# Mutating a minibinder against a Bacteroidota YHS domain protein

Target, a YHS domain protein from Bacteroidota (possibly a single domain of it): MKLSLIMLLGAVALAAGKVWPETSAENTAATEQTENPRLKHFRLNKDHVAIDGYDPVSYFKGGPKKGKSEFSYEYEGVIYRFSNADNMRLFKDSPGHYEPAWGGWCGHAMAVRGEKVEINPECYKIINGRNVLFFKTFYANALSNWEKEIKKTPENTLMEQGDRFWTKTLAQ

Starting minibinder: QDLEDLTNEQFISHFKIIVYNYRDFREEGGESNPEELRQFQEFAQLFREEAERKLREDDSEDAEEFARKFEELMRLYLQ

Co-folded model of the target and the binder:
């Protein structure tokens, strides 16, 4: 394994021979103080749609379903889509109940490391009435990692850790 | 889902998860489980091969940063 890293680094070094000077001093925090922290930190697409357009209410009613563009609602800058009008109405009545935990970022990465990792909208767990989403591909399953983690750390403790990390994230 | 479709940032994010999962696996004594060990080795090899391909096709400043980040993660993986 160590020899593989050395070989890769050698090839990478040759390919990465160009160096550019850093000129991005003008992208400082001054312009960010007016930015909506939800838009800055939530996991959104280019149109500000959360959860890859999945219905945030559906997770509490039989499992995730894709929303439809005709049932869209903007809540504090974040756009949600719903599979039907009833779910949209339920969300409007209680948005905080249905929004995903931690801006819709991977729950394991957020609770353990405070890092933003993308998710698979089909991979989730409802924890204390909150929708927690997870990264999942053929080579990694963060929900499985979460279940291993709660054998060592109480689930409520992980939820508190995630909330603390997310509070720090929102303040940046 | 194809590694080729990942941006450099996504690629690094996904590989970081592999590295942390592998480190946890080792800390739990999992290296005595040959089937899981082979899976980690296969995944690391897939990422290494794709990283080499990406760097052959891109010599930008973004490619230099990608290379540094991938190198750091590979070092942690092998540690």
């Amino acid at each position: 394994m160590k020899l593989s890293l050395i070989m890769l680094l050698g090839a990478v070094a040759l390919a990465a021979g160009k160096v550019w000077p850093e000129t991005s001093a003008e992208n400082t925090a001054a312009t960010e103080q007016t930015e909506n922290p939800r838009l800055k930190h939530f996991r959104l697409n280019k149109d500000h749609v959360a959860i890859d357009g999945y219905d945030p209410v559906s997770y509490f009613k039989g499992g995730p379903k894709k929303g439809k563009s005709e049932f869209s609602y903007e809540y504090e800058g974040v756009i949600y889509r719903f599979s039907n009008a009833d779910n949209m109405r339920l969300f409007k009545d209680s948005p905080g109940h249905y929004e995903p935990a931690w801006g819709g970022w991977c729950g394991h990465a957020m609770a353990v490391r405070g890092e933003k990792v993308e998710i698979n909208p089909e991979c989730y767990k409802i924890i204390n009435g909150r929708n927690v989403l997870f990264f999942k591909t053929f080579y990694a399953n963060a929900l499985s990692n979460w279940e291993k983690e709660i054998k060592k750390t109480p689930e409520n403790t992980l939820m508190e850790q995630g909330d603390r990390f997310w509070t720090k994230t929102l303040a940046q | 889902q194809d590694l080729e479709d990942l941006t450099n940032e996504q690629f690094i994010s996904h590989f970081k998860i592999i590295v942390y999962n592998y480190r946890d696996f080792r800390e739990e004594g999992g290296e005595s489980n040959p089937e899981e060990l082979r899976q980690f080795q296969e995944f690391a090899q897939l990422f290494r091969e794709e990283a080499e391909r990406k760097l052959r096709e891109d010599d930008s400043e973004d490619a230099e940063e990608f290379a540094r980040k991938f190198e750091e993660l590979m070092r942690l993986y092998l540690q």

All structures here were computed, and every gain or loss in binding is a model's prediction about the interface, not a measurement.

## Trial 1: Gln1→Tyr, Leu3→Tyr, Ser13→Met

In the binder's N-terminal loop, Gln1 rested on target Phe138 and Leu3 on target Tyr139, while Ser13 in helix 1 grazed target Lys116 and Val117. In silico, the variant fell far short of its parent, the starting design. It could not be docked reliably, perhaps because three larger side chains crowded the interface.

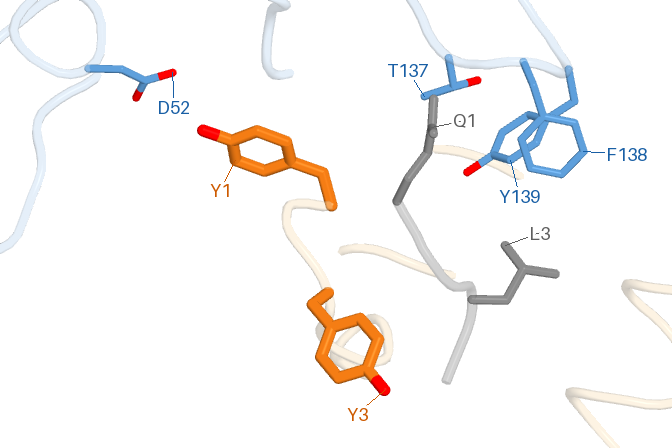
Gln1→Tyr and Leu3→Tyr overlaid on the parent's pose near target Phe138 and Tyr139, with old side chains gray, new ones orange and target residues blue. Each close-up shows one of several predicted models, with close polar atoms joined by dashes; only those that persist from model to model count as bonds in the text.

## Trial 2: Tyr22→Gln, Leu46→Tyr, Arg56→Ser

Of these binder residues, only Leu46 in helix 2 steadily touched the target, at Phe138. The variant underperformed badly, and its placement was uncertain. A rigid aromatic ring may have fitted against Phe138 less well than an aliphatic chain.

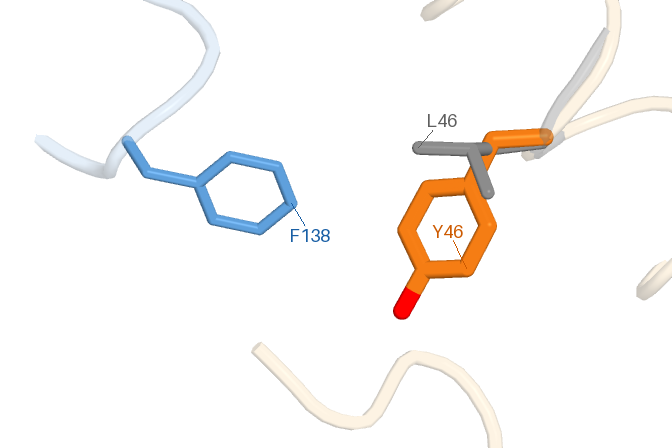
Leu46→Tyr overlaid on the parent's pose beside target Phe138.

## Trial 3: Leu3→Arg, Gln10→Tyr, Ile17→Tyr

Leu3 lay against target Tyr139. In helix 1, Gln10 brushed target Glu118, and Ile17 sat on target Val117 and Phe135. This set also underperformed by a wide margin, with no dependable binding mode. Tyrosine was plausibly too large for position 17, though charging position 3 could also have hurt.

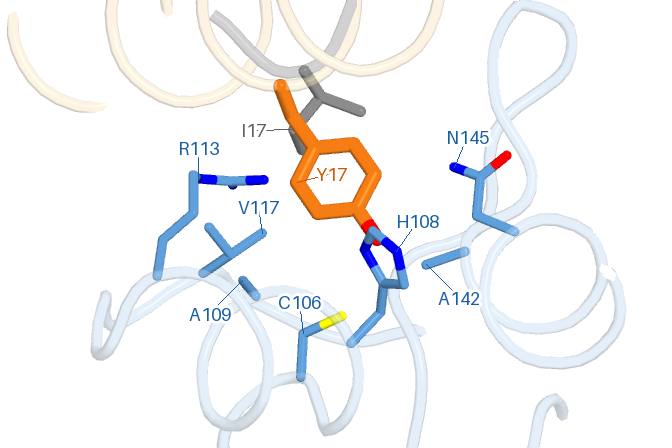
Ile17→Tyr overlaid on the parent's pose near target Arg113, Val117 and Asn145.

## Trial 4: Tyr20→Asp, Glu28→Asp, Leu78→Met

Further along helix 1, Tyr20 leaned on target Arg113 and Glu28 formed a salt bridge with target Lys152; Leu78 in helix 3 had no steady partner on the target. The parent far outperformed this variant, whose docking was unresolved. Aspartate would have removed the ring at 20 and shortened the reach at 28, and it favors helices poorly.

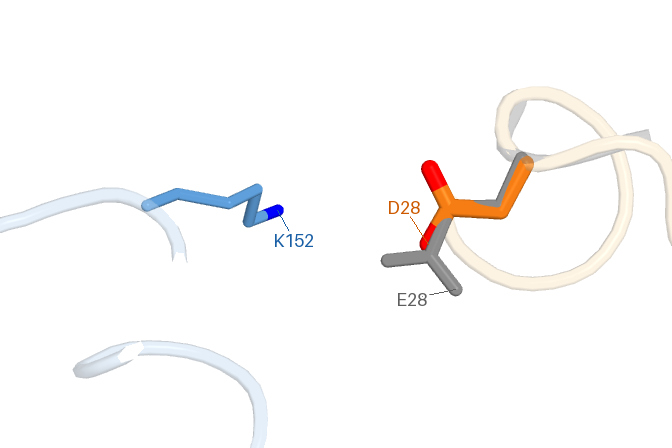
Glu28→Asp overlaid on the parent's pose opposite target Lys152.

## Trial 5: Gln1→Phe, Glu52→Asp, Tyr77→Gln

Gln1 touched target Phe138, whereas Glu52 in helix 2 and Tyr77 in helix 3 made no lasting target contact. The computed result was a large drop. No trustworthy pose emerged, and the contacts did not explain why.

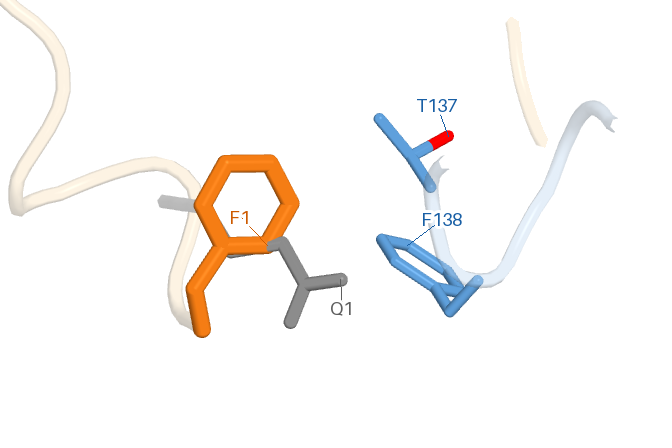
Gln1→Phe near target Thr137 and Phe138.

## Trial 6: Leu6→Glu, Ile18→Thr, Glu64→Ile

Target Tyr139 was met by Ile18 of helix 1 and, lightly, by Leu6 of the N-terminal loop. Glu64 in helix 3 was outside the interface. The variant underperformed heavily and had no convincing placement. Two polar replacements may have spoiled the greasy surroundings of the Tyr139 ring.

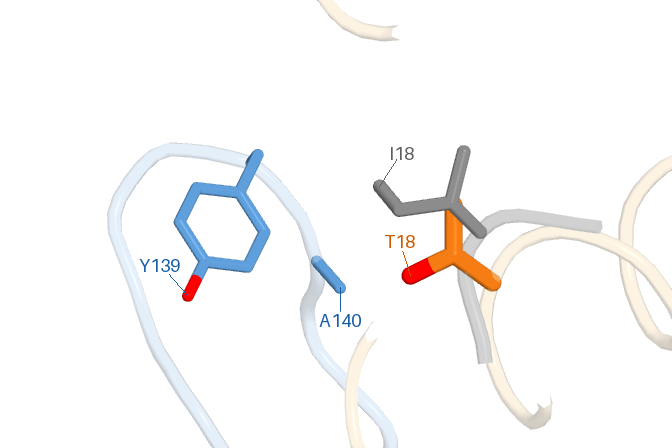
Ile18→Thr overlaid on the parent's pose by target Tyr139 and Ala140.

## Trial 7: Lys16→Val, Ala67→Val, Leu78→Tyr

Lys16 in helix 1 paired with target Glu115, while Ala67 and Leu78 in helix 3 lacked stable target contacts. Again the parent came out far ahead in silico. The variant's pose was uncertain, and valine's inability to form that salt bridge was one plausible cause.

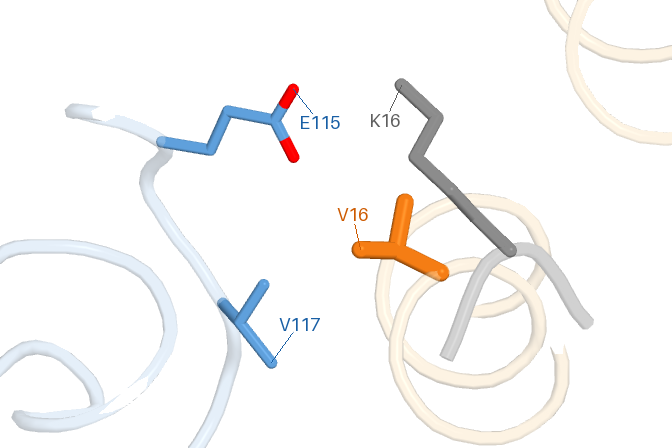
Lys16→Val near target Glu115 and Val117.

## Trial 8: Phe43→Tyr, Leu55→Gly, Glu71→Leu

Phe43 in helix 2 contacted both target Phe138 and Tyr139; Leu55 and Glu71 held no target residue. The variant underperformed severely and could not be placed with confidence. The added hydroxyl may have been unwelcome, or glycine may have destabilized helix 2.

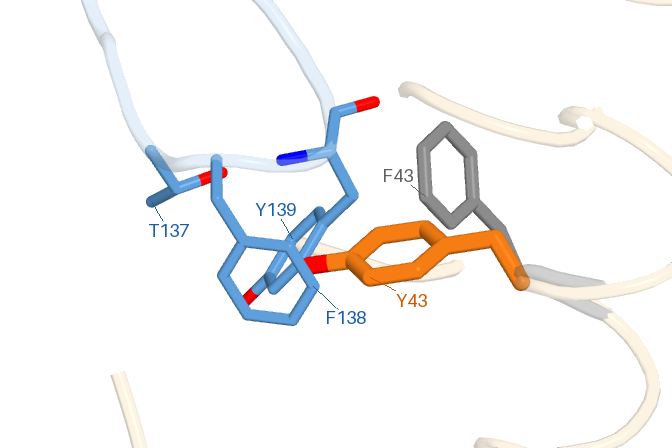
Phe43→Tyr overlaid on the parent's pose by target Phe138 and Tyr139.

## Trial 9: Leu46→Lys, Arg48→Thr, Glu64→Asp

Leu46 covered target Phe138, and neither Arg48 nor Glu64 engaged the target consistently. A steep predicted loss followed, with no reliable docking. Lysine would have brought a charge to a hydrophobic contact, and the other two mutations could have weakened their helices.

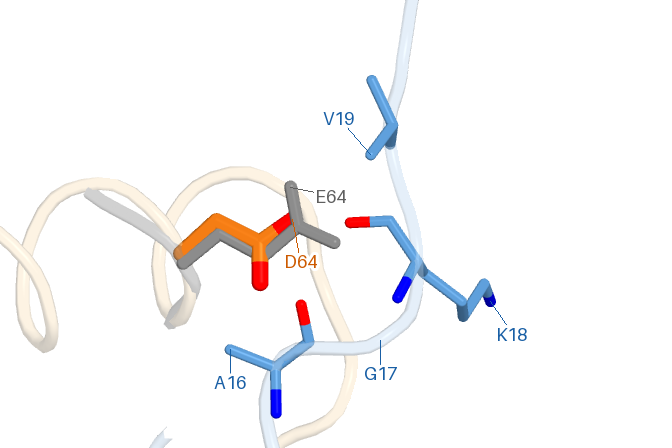
Glu64→Asp overlaid on the parent's pose, with target Ala16 through Val19.

## Trial 10: Arg48→Thr, Ser60→Tyr, Leu78→Phe

Arg48 in helix 2, Ser60 in the following loop and Leu78 in helix 3 all lacked steady target contacts. The variant plainly underperformed, though less drastically than earlier ones. Its pose was uncertain, and the contacts offered no explanation.

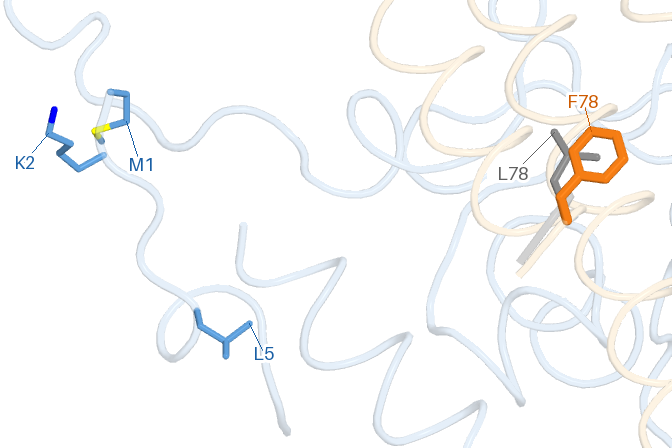
Leu78→Phe with target Met1, Lys2 and Leu5.

## Trial 11: Gln10→Tyr, Glu28→Trp, Glu64→Trp

Gln10 skimmed target Glu118, Glu28 bridged to target Lys152, and Glu64 had no regular target partner. These aromatic replacements underperformed markedly in silico. No binding mode was well defined, possibly because the charge pair with Lys152 could no longer form.

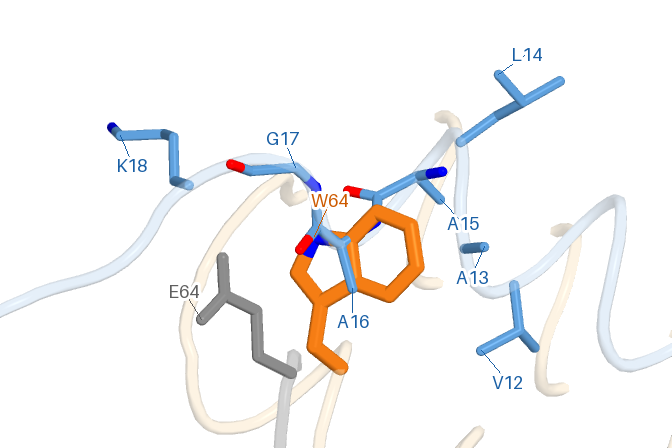
Glu64→Trp overlaid on the parent's pose, with target Val12 through Lys18.

## Trial 12: Ser13→Thr, Ile17→Val, Asp59→Ser

Ser13 only just reached target Lys116 and Val117, Ile17 lay on target Val117 and Phe135, and loop residue Asp59 was off the interface. The variant outperformed the parent in silico and replaced it.

The pose shifted: Thr13 now pressed against Val117, Val17 kept Phe135 but lost Val117, and Ser59 stayed out of contact. Adding a methyl at 13 while removing one at 17 may have let helix 1 seat better, though no mutation was tested alone.

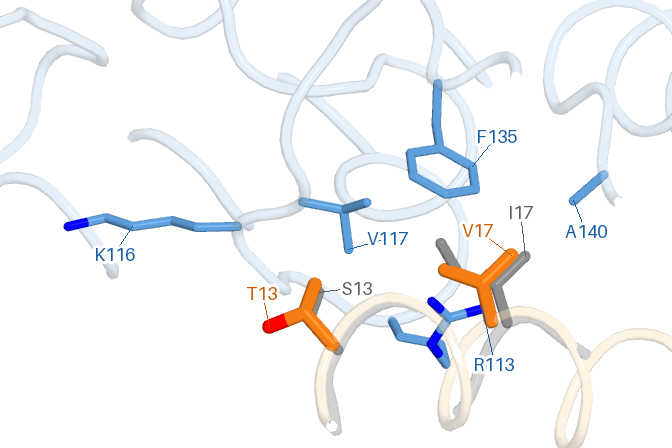
Ile17→Val and Ser13→Thr near target Lys116, Val117 and Phe135.

## Trial 13: Asp2→Asn, Tyr20→Phe, Phe47→Glu

Asp2 made no steady target contact, Tyr20 lay along target Arg113, and Phe47 in helix 2 met target Tyr139. Against the new parent, the variant underperformed greatly and docked unreliably. A carboxylate replacing the ring beside Tyr139 seemed the likeliest cause, although losing the Tyr20 hydroxyl could have contributed.

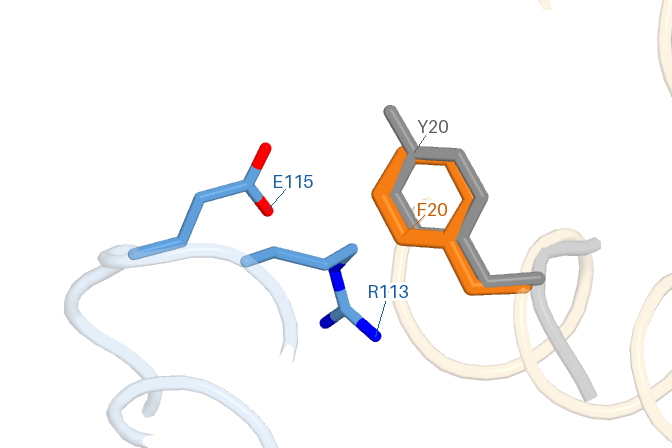
Tyr20→Phe overlaid on the parent's pose near target Arg113 and Glu115.

## Trial 14: Phe43→Val, Leu46→Met, Leu78→Asn

Phe43 spanned target Phe138 and Tyr139, Leu46 touched Phe138, and Leu78 was clear of the interface. This combination outperformed the parent in silico and was carried forward.

Val43 retained only Tyr139, Met46 held Phe138, and Asn78 gained no contact. Flexible, nonpolar methionine may have suited that ring where tyrosine and lysine had not, but the credit could not be divided.

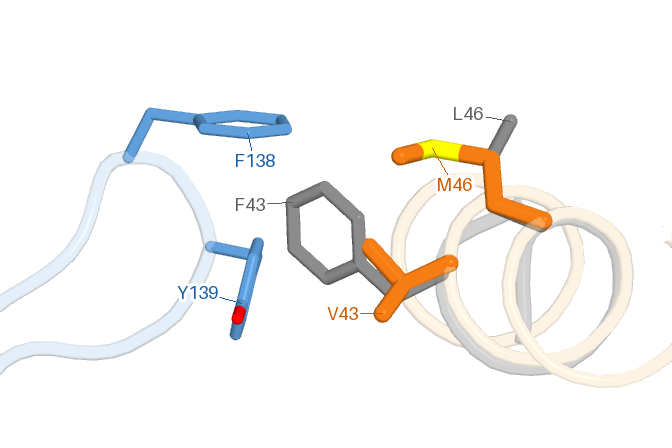
Phe43→Val and Leu46→Met against target Phe138 and Tyr139.

## Trial 15: Leu3→Pro, Glu28→Ala, Phe47→Leu

Leu3 and Phe47 both contacted target Tyr139, and in this parent Glu28 formed salt bridges with target Lys148 and Lys152. The modelled outcome was far below the parent's.

Pro3 and Ala28 lost hold of the target, while Leu47 stayed on Tyr139 and Met46 newly reached it. That extra packing apparently did not repay the lost salt bridges and Leu3 contact.

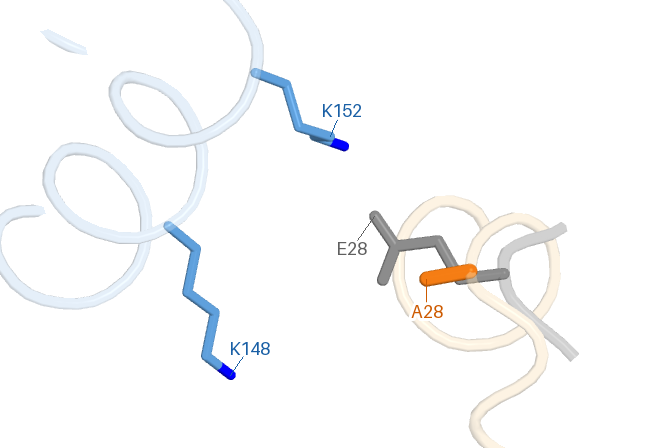
Glu28→Ala opposite target Lys148 and Lys152.

## Trial 16: Gln10→Asn, Thr13→Arg, His14→Leu

Gln10 grazed target Glu118, and Thr13 rested on target Val117. His14 hydrogen-bonded to target Glu118 and Tyr139 and lay against Glu118 and Phe135. The variant underperformed sharply, leaving no credible pose. Leucine could not make those hydrogen bonds, and arginine, like methionine earlier, may have been too long for position 13.

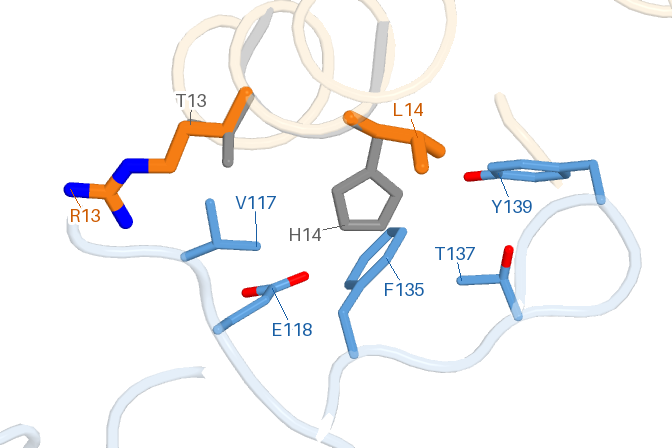
His14→Leu and Thr13→Arg overlaid on the parent's pose near target Val117, Glu118, Phe135 and Tyr139.

## Trial 17: Ile18→Val, Ser32→Gln, Val43→Phe

Ile18 and Val43 each touched target Tyr139, while loop residue Ser32 had no steady target contact. In silico, the variant outperformed its parent and was kept.

Val18 remained on Tyr139, Gln32 stayed off the target, and the restored Phe43 again spanned Phe138 and Tyr139. That wider coverage may have helped, in which case valine at 43 had been merely tolerated. Val18 resembled the earlier threonine in shape but kept the site nonpolar.

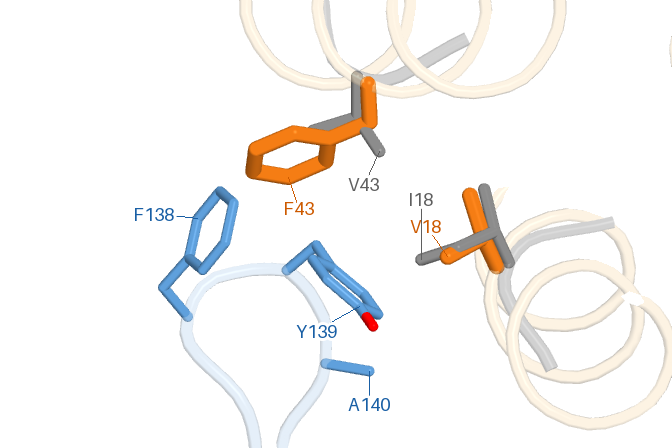
Val43→Phe and Ile18→Val by target Phe138, Tyr139 and Ala140.

## The resulting design and what the target wants

The trial 17 variant was the best overall, far outperforming the start in silico with a confidently predicted interface. It carried Ser13→Thr, Ile17→Val, Ile18→Val, Ser32→Gln, Leu46→Met, Asp59→Ser and Leu78→Asn.

Final sequence: QDLEDLTNEQFITHFKVVVYNYRDFREEGGEQNPEELRQFQEFAQMFREEAERKLREDSSEDAEEFARKFEELMRLYNQ

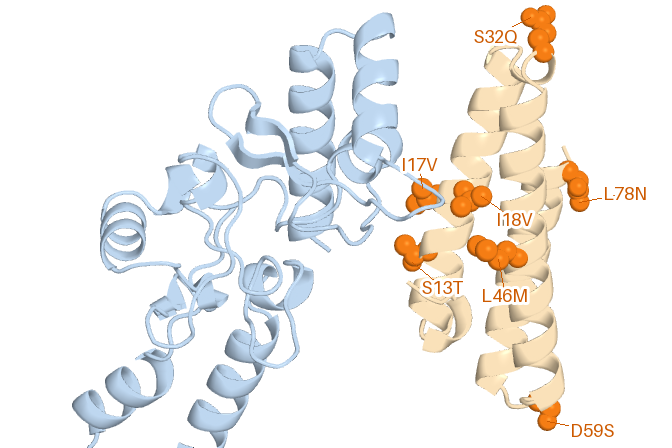
The final complex, with the target pale blue, the binder pale orange and side chains that differ from the start as orange spheres.

The predictions favored nonpolar cover for the target's aromatic loop: binder Leu3, Val18 and Phe47 on Tyr139, Met46 on Phe138, and Phe43 across both. Nearby they favored compact, β-branched side chains, with binder Thr13 on target Val117, and binder Val17, in this last model, on both Val117 and Phe135.

The favored designs also kept the polar contacts of helix 1. Binder His14 hydrogen-bonded to target Glu118 and Tyr139, and binder Asn21, never mutated, to target Asn145. Binder Lys16 and Glu28 paired with target Glu115 and Lys152 respectively, and binder Tyr20 lay against target Arg113.

Because mutations always came in threes, the warnings are inferences. The predictions argued against bulk at binder positions 13 and 17, against charged or hydroxyl-bearing replacements around target Phe138 and Tyr139, and against removing His14, Lys16 or Glu28, or even shortening the last to aspartate.